# A nanobody against a DUF2019 protein

The target is a DUF2019 domain-containing protein from Aurantimonas sp. CSK15Z-1, possibly just one domain of it. The site is a mostly helical surface that mixes charged and nonpolar side chains, bordered by a loop near the C-terminus.

Target sequence: MTTQPLISLTLQELVAEFVEVSLQQERAERLLEQSKINRAVRRRFEIRDELKCRDGDQRRMLRDLYDHPSSQVQLNAASSTLFHFPEEARQKIEYLSRWEVGLVALEARTLLSALDKRGWVPT

Starting nanobody: EVQLVESGGGVVQPGGSLRLSCVASRIAFAQFFEAWYRQTPGNQRDWLATIMWWPTTSYADSVKGRFTVSRDNAKNTVYLQMNSLRPEDTALYYCRDNGGQYWGQGTLVTVSS

Here is the predicted structure of the unmutated complex.
Amino acid sequence: MTTQPLISLTLQELVAEFVEVSLQQERAERLLEQSKINRAVRRRFEIRDELKCRDGDQRRMLRDLYDHPSSQVQLNAASSTLFHFPEEARQKIEYLSRWEVGLVALEARTLLSALDKRGWVPT
Amino acid sequence: EVQLVESGGGVVQPGGSLRLSCVASRIAFAQFFEAWYRQTPGNQRDWLATIMWWPTTSYADSVKGRFTVSRDNAKNTVYLQMNSLRPEDTALYYCRDNGGQYWGQGTLVTVSS
């Protein structure tokens, strides 16, 4: 994880850091390292929020990650871009819910259930 | 950021009951999706139950009929009521924010005679 302030990173560096912390989350979950999981997730949301604050809401750049080799990166990217690409992000989440296993598949199914209920809307 | 704190674990005899609590801080609780998991040494975490903000609950087959998840929005708390406990239910129990993917630190449940 970088210790630089996020405001000093370029958009490409923010996307790269999003991938890095998603991989750290994946590794920490496999190793059951609770504090490392939460630290990676917290950092990921900080990166998402920084991207949201950049001109034009640059979270849309995370769409490029829908085909990343890591299913954790794919899920994190799709869930972070539901507002921008509601159909395409949902299709990725549906794929993960059907063809993946473990926490990624469970979270994907949970997100689909939430999207299907009235009153939950991605922002 | 989300902080999740589990409590209510302890030692109980087979056939007994326990109620676990998960308190979430600093987030609008009404938009929270909470799930309960458990983990035994050397094994992956098993999903047990999920509660959505609007009244949908779901359960793993292994606990259906014995465990009930509920929420108290005024207290920002999700509960897991565990009845008819068995030695196989001995585990570290975690709550998880399914929307944010955060985990609590866990509460230990031991079912033994």

Both chains are numbered sequentially, without an antibody numbering scheme. All structures and effects on binding described here come from a predictive model, not from bench experiments. Every swap is in the binder, and each variant is compared with the working design, initially the starting nanobody.

## CDR3 and the target's helices

Variant 1 is F33M+G99K+G100Y+Q101T. Binder F33 rests on target A114 and W120, both glycines graze target F45, and binder Q101 hydrogen-bonds to target Q25, R44 and N76. Predicted affinity decreases sharply, and no reliable binding pose emerges. Threonine may be too short to reach glutamine's partners, though any of the swaps could contribute.

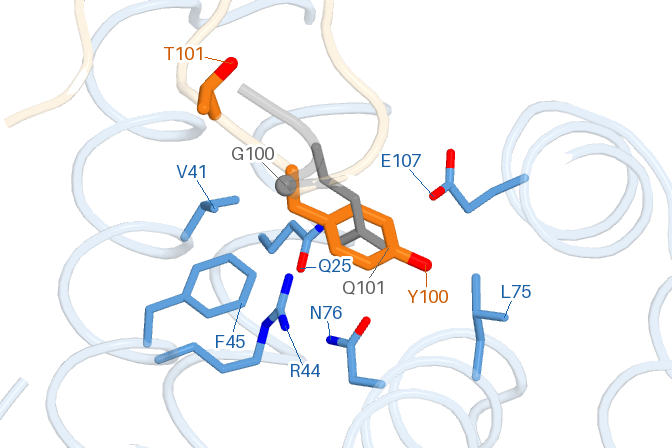
Q101T and G100Y overlaid on the earlier pose near target Q25, R44, F45 and N76, with old side chains gray, new ones orange and target residues blue. Dashes in these pictures mark polar contacts in a single prediction; the text follows the consensus of the predictions, so the two can differ.

Variant 2 combines Q31L+W53L+R96L+Y102K. Binder Q31 has no stable contact, W53 lies against target R118 and G119, R96 forms a salt bridge with target E107, and Y102 covers target N38, V41, R42 and F45. The result is a large decrease in predicted affinity, with no dependable pose. Leucine cannot form the salt bridge, and lysine beside target R42 may be repelled.

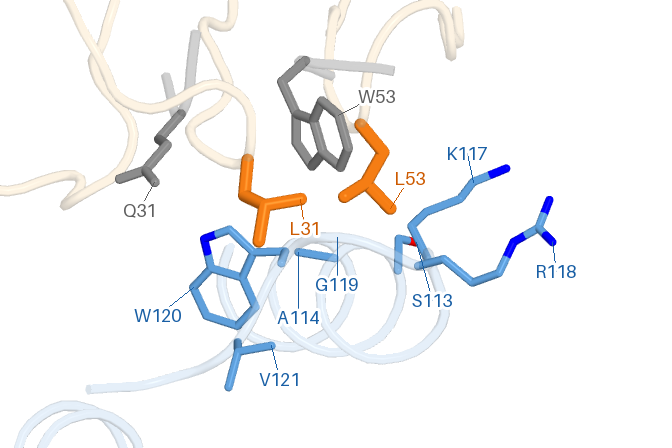
W53L and Q31L overlaid on the earlier pose, beside target R118, G119 and W120.

In variant 3, N98H+G99N+Q101W+Y102Q, binder N98 and G99 only brush target E107, while Q101 and Y102 hold the contacts just described. Predicted affinity decreases steeply and the placement is uncertain. Tryptophan probably suits the polar partners of position 101 poorly.

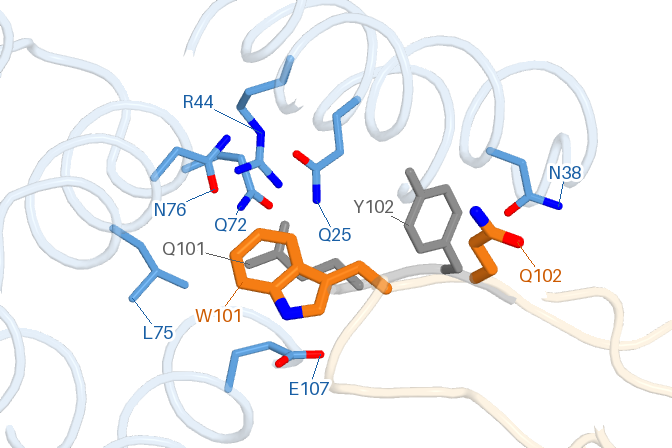
Q101W and Y102Q among target Q25, N38, R44 and N76.

Variant 4, M52K+R96Y+G99K+Y102N, replaces binder M52, which sits on target S113 and A114, along with the salt-bridging R96, lightly touching G99 and broadly packed Y102. Again predicted affinity decreases greatly, without a trustworthy pose. Extra lysines may be unwelcome on a site already rich in basic residues.

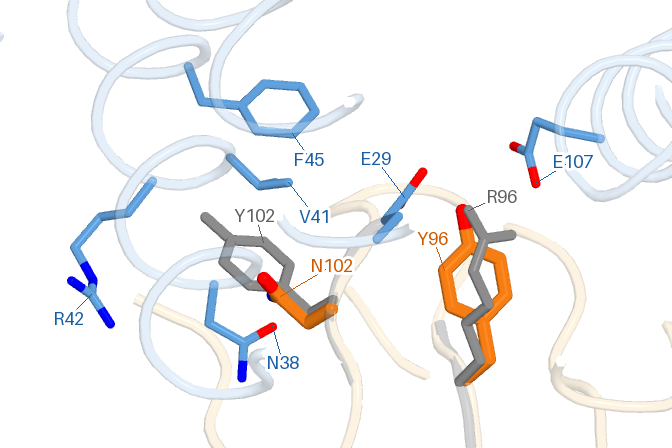
Y102N and R96Y overlaid on the earlier pose, near target N38, R42, F45 and E107.

## Aromatic contacts across the site

Variant 5 carries F33V+W53M+N98H+Q101D. Binder F33 and W53 lean on the target's stretch from A114 to W120, N98 grazes target T110, and Q101 supplies its hydrogen bonds. A large decrease in predicted affinity follows, and the model cannot place the binder reliably. Aspartate is shorter than glutamine and lacks its side-chain hydrogen-bond donor, which may matter here.

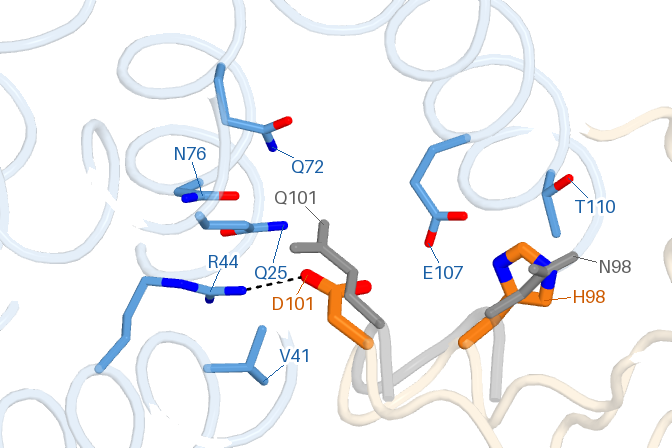
Q101D and N98H near target Q25, R44, N76, E107 and T110.

Variant 6 is M52E+W53K+R96Y+Y102F, altering the binder residues on target S113, R118, E107 and V41, respectively. Predicted affinity decreases heavily, with no convincing pose. Lysine next to target R118 and the loss of arginine's charge at 96 are plausible causes, so the conservative Y102F cannot be judged alone.

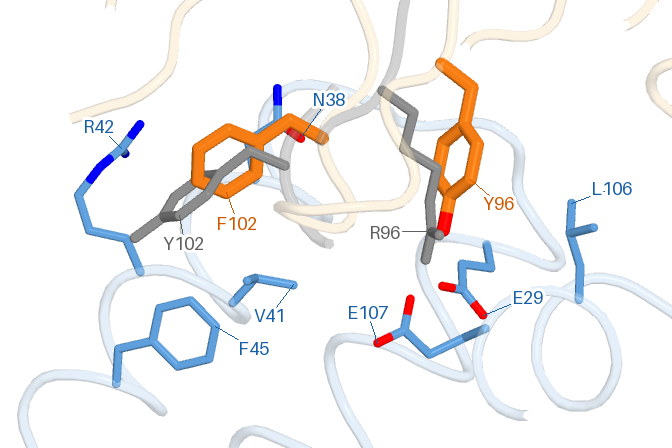
Y102F and R96Y near target N38, V41, R42, F45 and E107.

Variant 7 brings F33Y+T56S+G100K+Y102R. Binder F33 touches target W120, T56 skims target K117, G100 skims target V41 and F45, and Y102 lies against target R42. Predicted affinity decreases by a wide margin and the pose is unresolved. New positive charges near target R42 and R44 may be responsible.

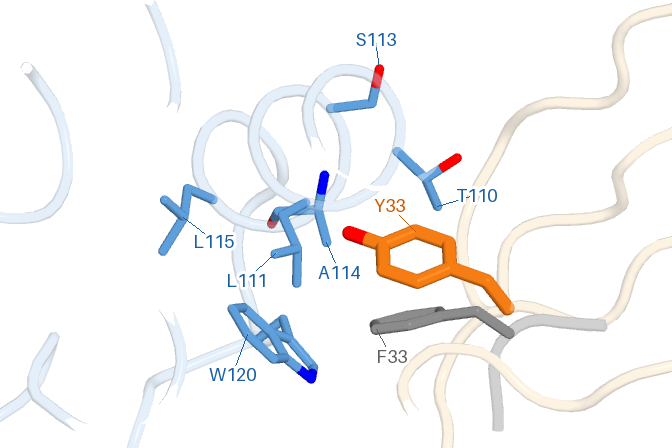
F33Y overlaid on the earlier pose, near target T110, A114 and W120.

Variant 8, W53H+R96I+G100D+Y102F, changes the binder's tryptophan on the target loop, its arginine at target E107, and its glycine and tyrosine by target F45. The decrease in predicted affinity is large, again with no reliable pose. As in variant 6, Y102F is accompanied by the loss of binder W53 and R96, either of which might explain the result.

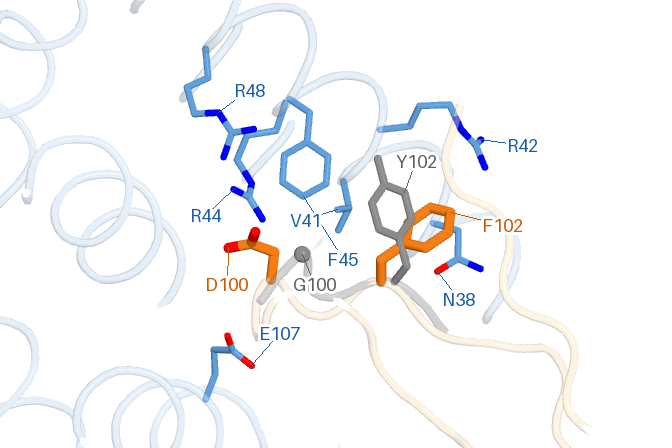
Y102F and G100D near target V41, R42, R44 and F45.

Variant 9 replaces the same residues, with the same original contacts, through W53Q+R96F+G100N+Y102M. Predicted affinity decreases. The binder shifts: Q53 has no lasting contact, F96 meets target T110 in place of the salt bridge, and M102 retains only target N38. Those reduced contacts probably outweigh the new ones made by the framework.

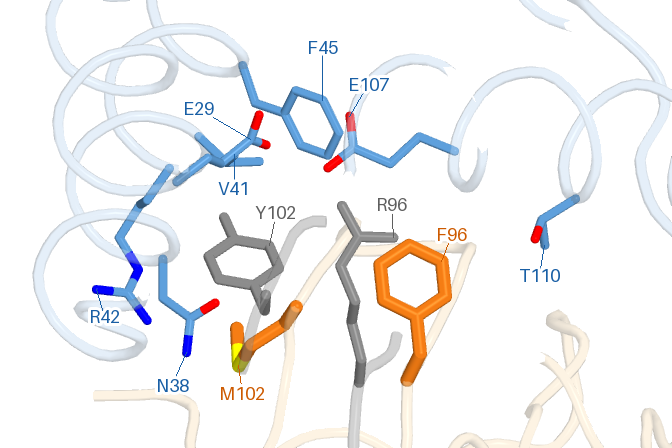
Y102M and R96F near target N38, F45, E107 and T110.

## CDR2 and the target's C-terminal region

Variant 10 is M52Y+W54D+G99L+G100T. Binder M52 rests on target S113 and A114, W54 has no consistent partner, and the glycines make only glancing contact. Predicted affinity increases, and this becomes the working design.

Binder Y52 now extends across target T110, S113, A114 and K117, while D54 forms a salt bridge with that lysine. Binder L99 reaches target W120, T100 remains peripheral, and the unchanged W53 gains a hydrogen bond to the target's R118 backbone. Broader packing and complementary charge probably help, although no swap is isolated.

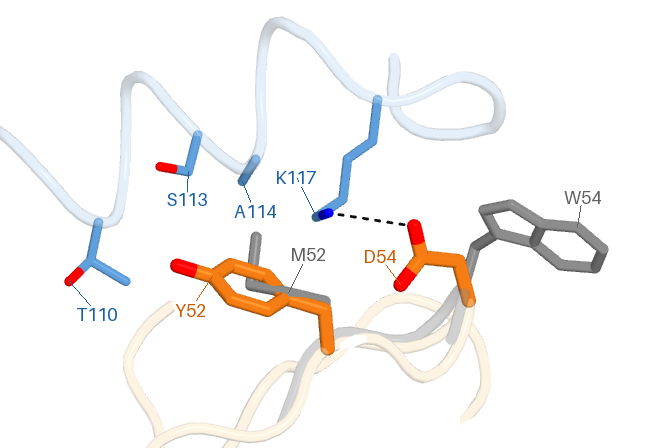
M52Y and W54D beside target T110, S113, A114 and K117.

Variant 11 applies F33A+Y52R+W53Y+D54L. Binder F33 now lies on target T110 and A114, and Y52, W53 and D54 all engage target K117. Predicted affinity decreases sharply. Binder A33, R52 and Y53 scarcely reach the target, and L54 has no stable partner. Dismantling the cluster around the lysine is the likely cost.

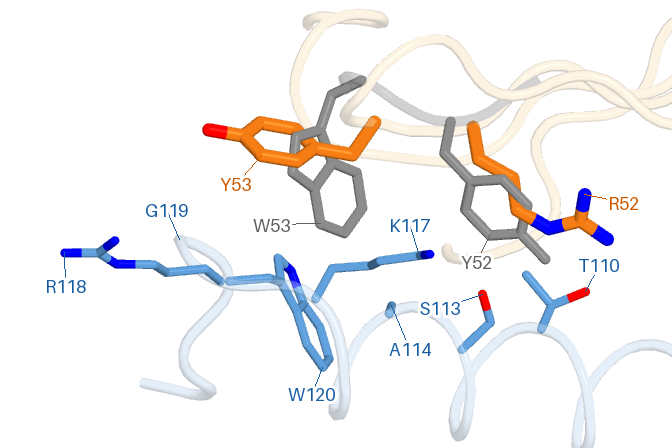
W53Y and Y52R near target S113, K117, R118 and G119.

## Polar contacts around target R44 and E107

Variant 12 is Y52A+L99I+Q101R+Y102G. Binder Y52 covers target T110 and its neighbors, L99 touches target W120, Q101 now hydrogen-bonds to target Q25, R44 and E107, and Y102 sits on target N38, V41 and R42. There is a large decrease in predicted affinity, and no pose can be trusted. Removing both rings presumably sacrifices packing, and arginine at 101 may repel target R44.

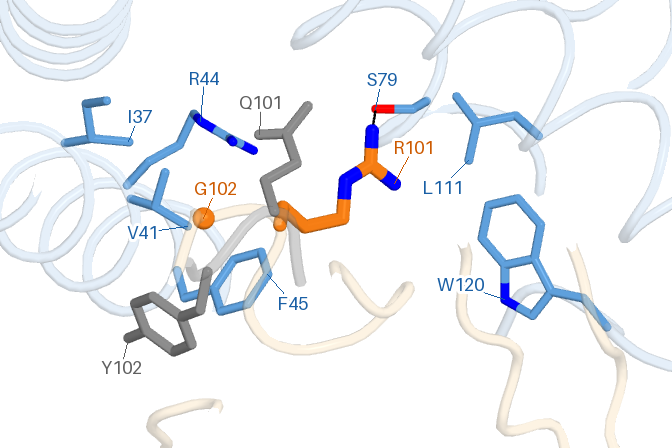
Q101R and Y102G near target V41, R44 and F45.

Variant 13, F33L+W53G+R96V+Q101L, changes binder F33 on target A114, W53 on the target loop, R96, now bridging target E29 and E107, and the hydrogen-bonding Q101. Predicted affinity decreases greatly. The binder moves, and of the new residues only L101 holds steady contact, against target E107 and T110. Nonpolar packing apparently cannot replace the lost polar interactions.

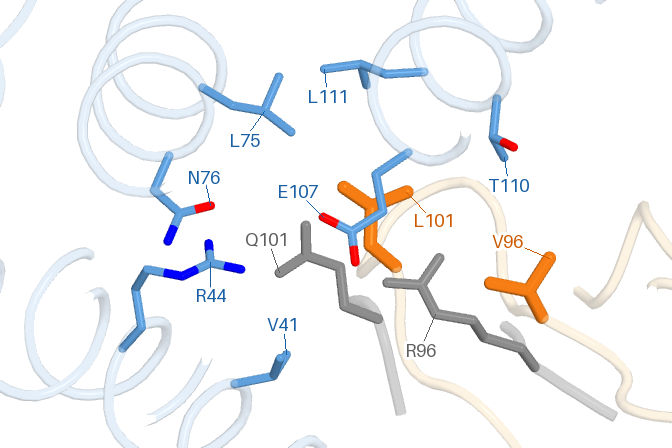
Q101L and R96V near target R44, N76, E107 and T110.

Variant 14 combines T56Q+T100W+Q101D+Y102Q. Binder T56 hydrogen-bonds to target K117, T100 brushes target F45, and Q101 and Y102 sit as described for variant 12. Predicted affinity decreases. Binder W100 packs against target F45, Q102 hydrogen-bonds to target N38 and R42, and D101 pairs with target R44. However, D101 also lies near the like-charged target E107, and CDR2 loses contacts, which may outweigh those gains.

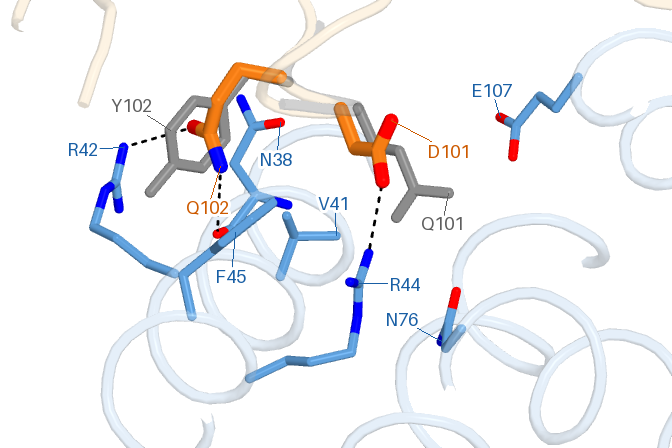
Q101D and Y102Q among target N38, R42, R44 and E107.

## Around target T110 and K117

Variant 15 is A28G+F33V+T56S+N98S. Binder A28 has no steady partner, F33 and N98 both press on target T110, and T56 hydrogen-bonds to target K117. Predicted affinity increases greatly, making this the working design.

Binder S56 keeps the hydrogen bond, V33 and S98 touch only lightly, and G28 makes no stable contact. Elsewhere, binder Q31 gains target G119, R96 gains target L103, and T100 settles onto target F45. These contacts do not readily explain so large a gain, though smaller side chains may let the loops seat better. F33V and T56S also appear in variants 5 and 7, respectively, so neither guarantees improvement.

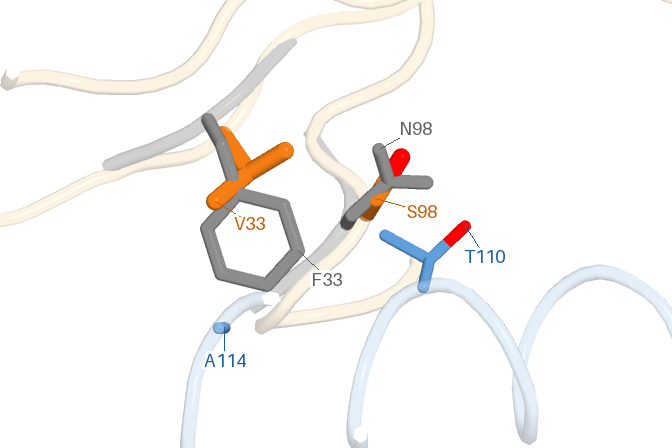
F33V and N98S beside target T110 and A114.

Variant 16 carries W53Y+D54S+S56T+S98A. Binder W53 spans target A114, K117 and W120 and bonds to the R118 backbone, D54 and S56 hold target K117, and S98 grazes target T110. A decrease in predicted affinity results. Binder Y53 packs only against target G119, S54 and T56 barely reach the lysine, and A98 rests on target T110. The lost salt bridge and hydrogen bonds are the probable cause.

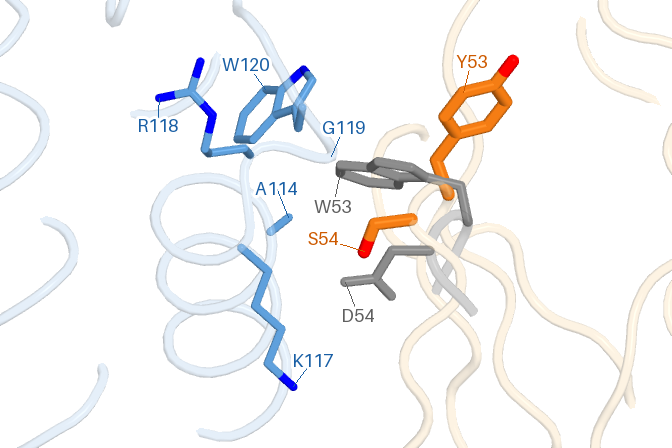
W53Y and D54S near target K117, R118, G119 and W120.

Variant 17 is Y52W+W53V+L99Y+Y102S. Binder Y52 and W53 flank target K117, L99 meets target W120, and Y102 covers the patch around target V41. Predicted affinity decreases steeply, leaving no credible pose. Larger residues at 52 and 99 seem unable to compensate for the rings removed at 53 and 102.

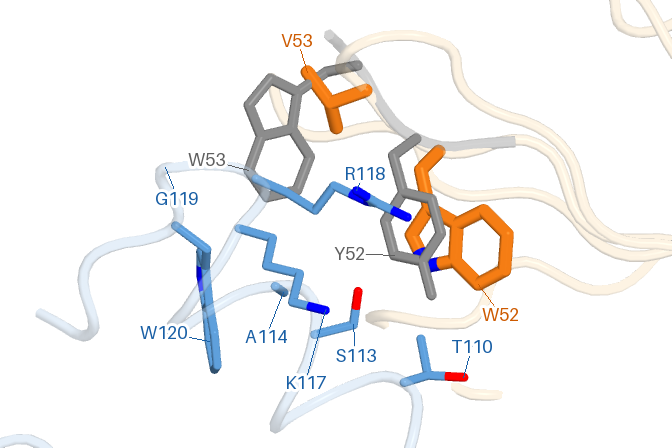
Y52W and W53V near target S113, A114, K117 and W120.

## The complete interface

Variant 15 is the best design overall, with a confidently modelled interface and much higher predicted affinity than the start. It carries A28G+F33V+M52Y+W54D+T56S+N98S+G99L+G100T.

Final sequence: EVQLVESGGGVVQPGGSLRLSCVASRIGFAQFVEAWYRQTPGNQRDWLATIYWDPSTSYADSVKGRFTVSRDNAKNTVYLQMNSLRPEDTALYYCRDSLTQYWGQGTLVTVSS

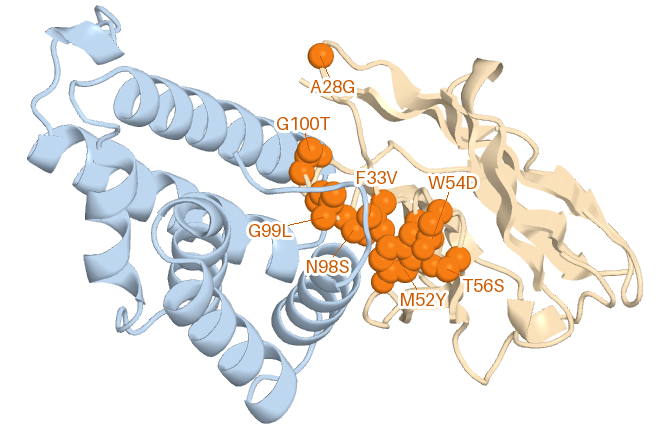
The final complex, with the target pale blue, the binder pale orange and side chains that differ from the start as orange spheres.

## What the predictions favor

In CDR3, the predictions favor arginine at 96 for target E29 and E107, neutral glutamine at 101 between target R44 and E107, and tyrosine at 102 over target N38, V41, R42 and F45. Leucine at 99 suits target W120.

In CDR2, they favor tyrosine at 52 and tryptophan at 53 for broad packing, with aspartate at 54 and a small hydroxyl side chain at 56 facing target K117. Small residues are accommodated at binder positions 33 and 98. The framework also contributes, although it is never varied: binder Y37 and W47 cover target L106, while R45, Y94 and W103 surround target Q34.

The predictions argue against adding positive charge near the target's basic residues, placing an acid beside target E107, or replacing binder W53, R96, Q101 or Y102. Every variant that changes any of those four has lower predicted affinity, but because swaps always come in groups, their individual importance remains an inference.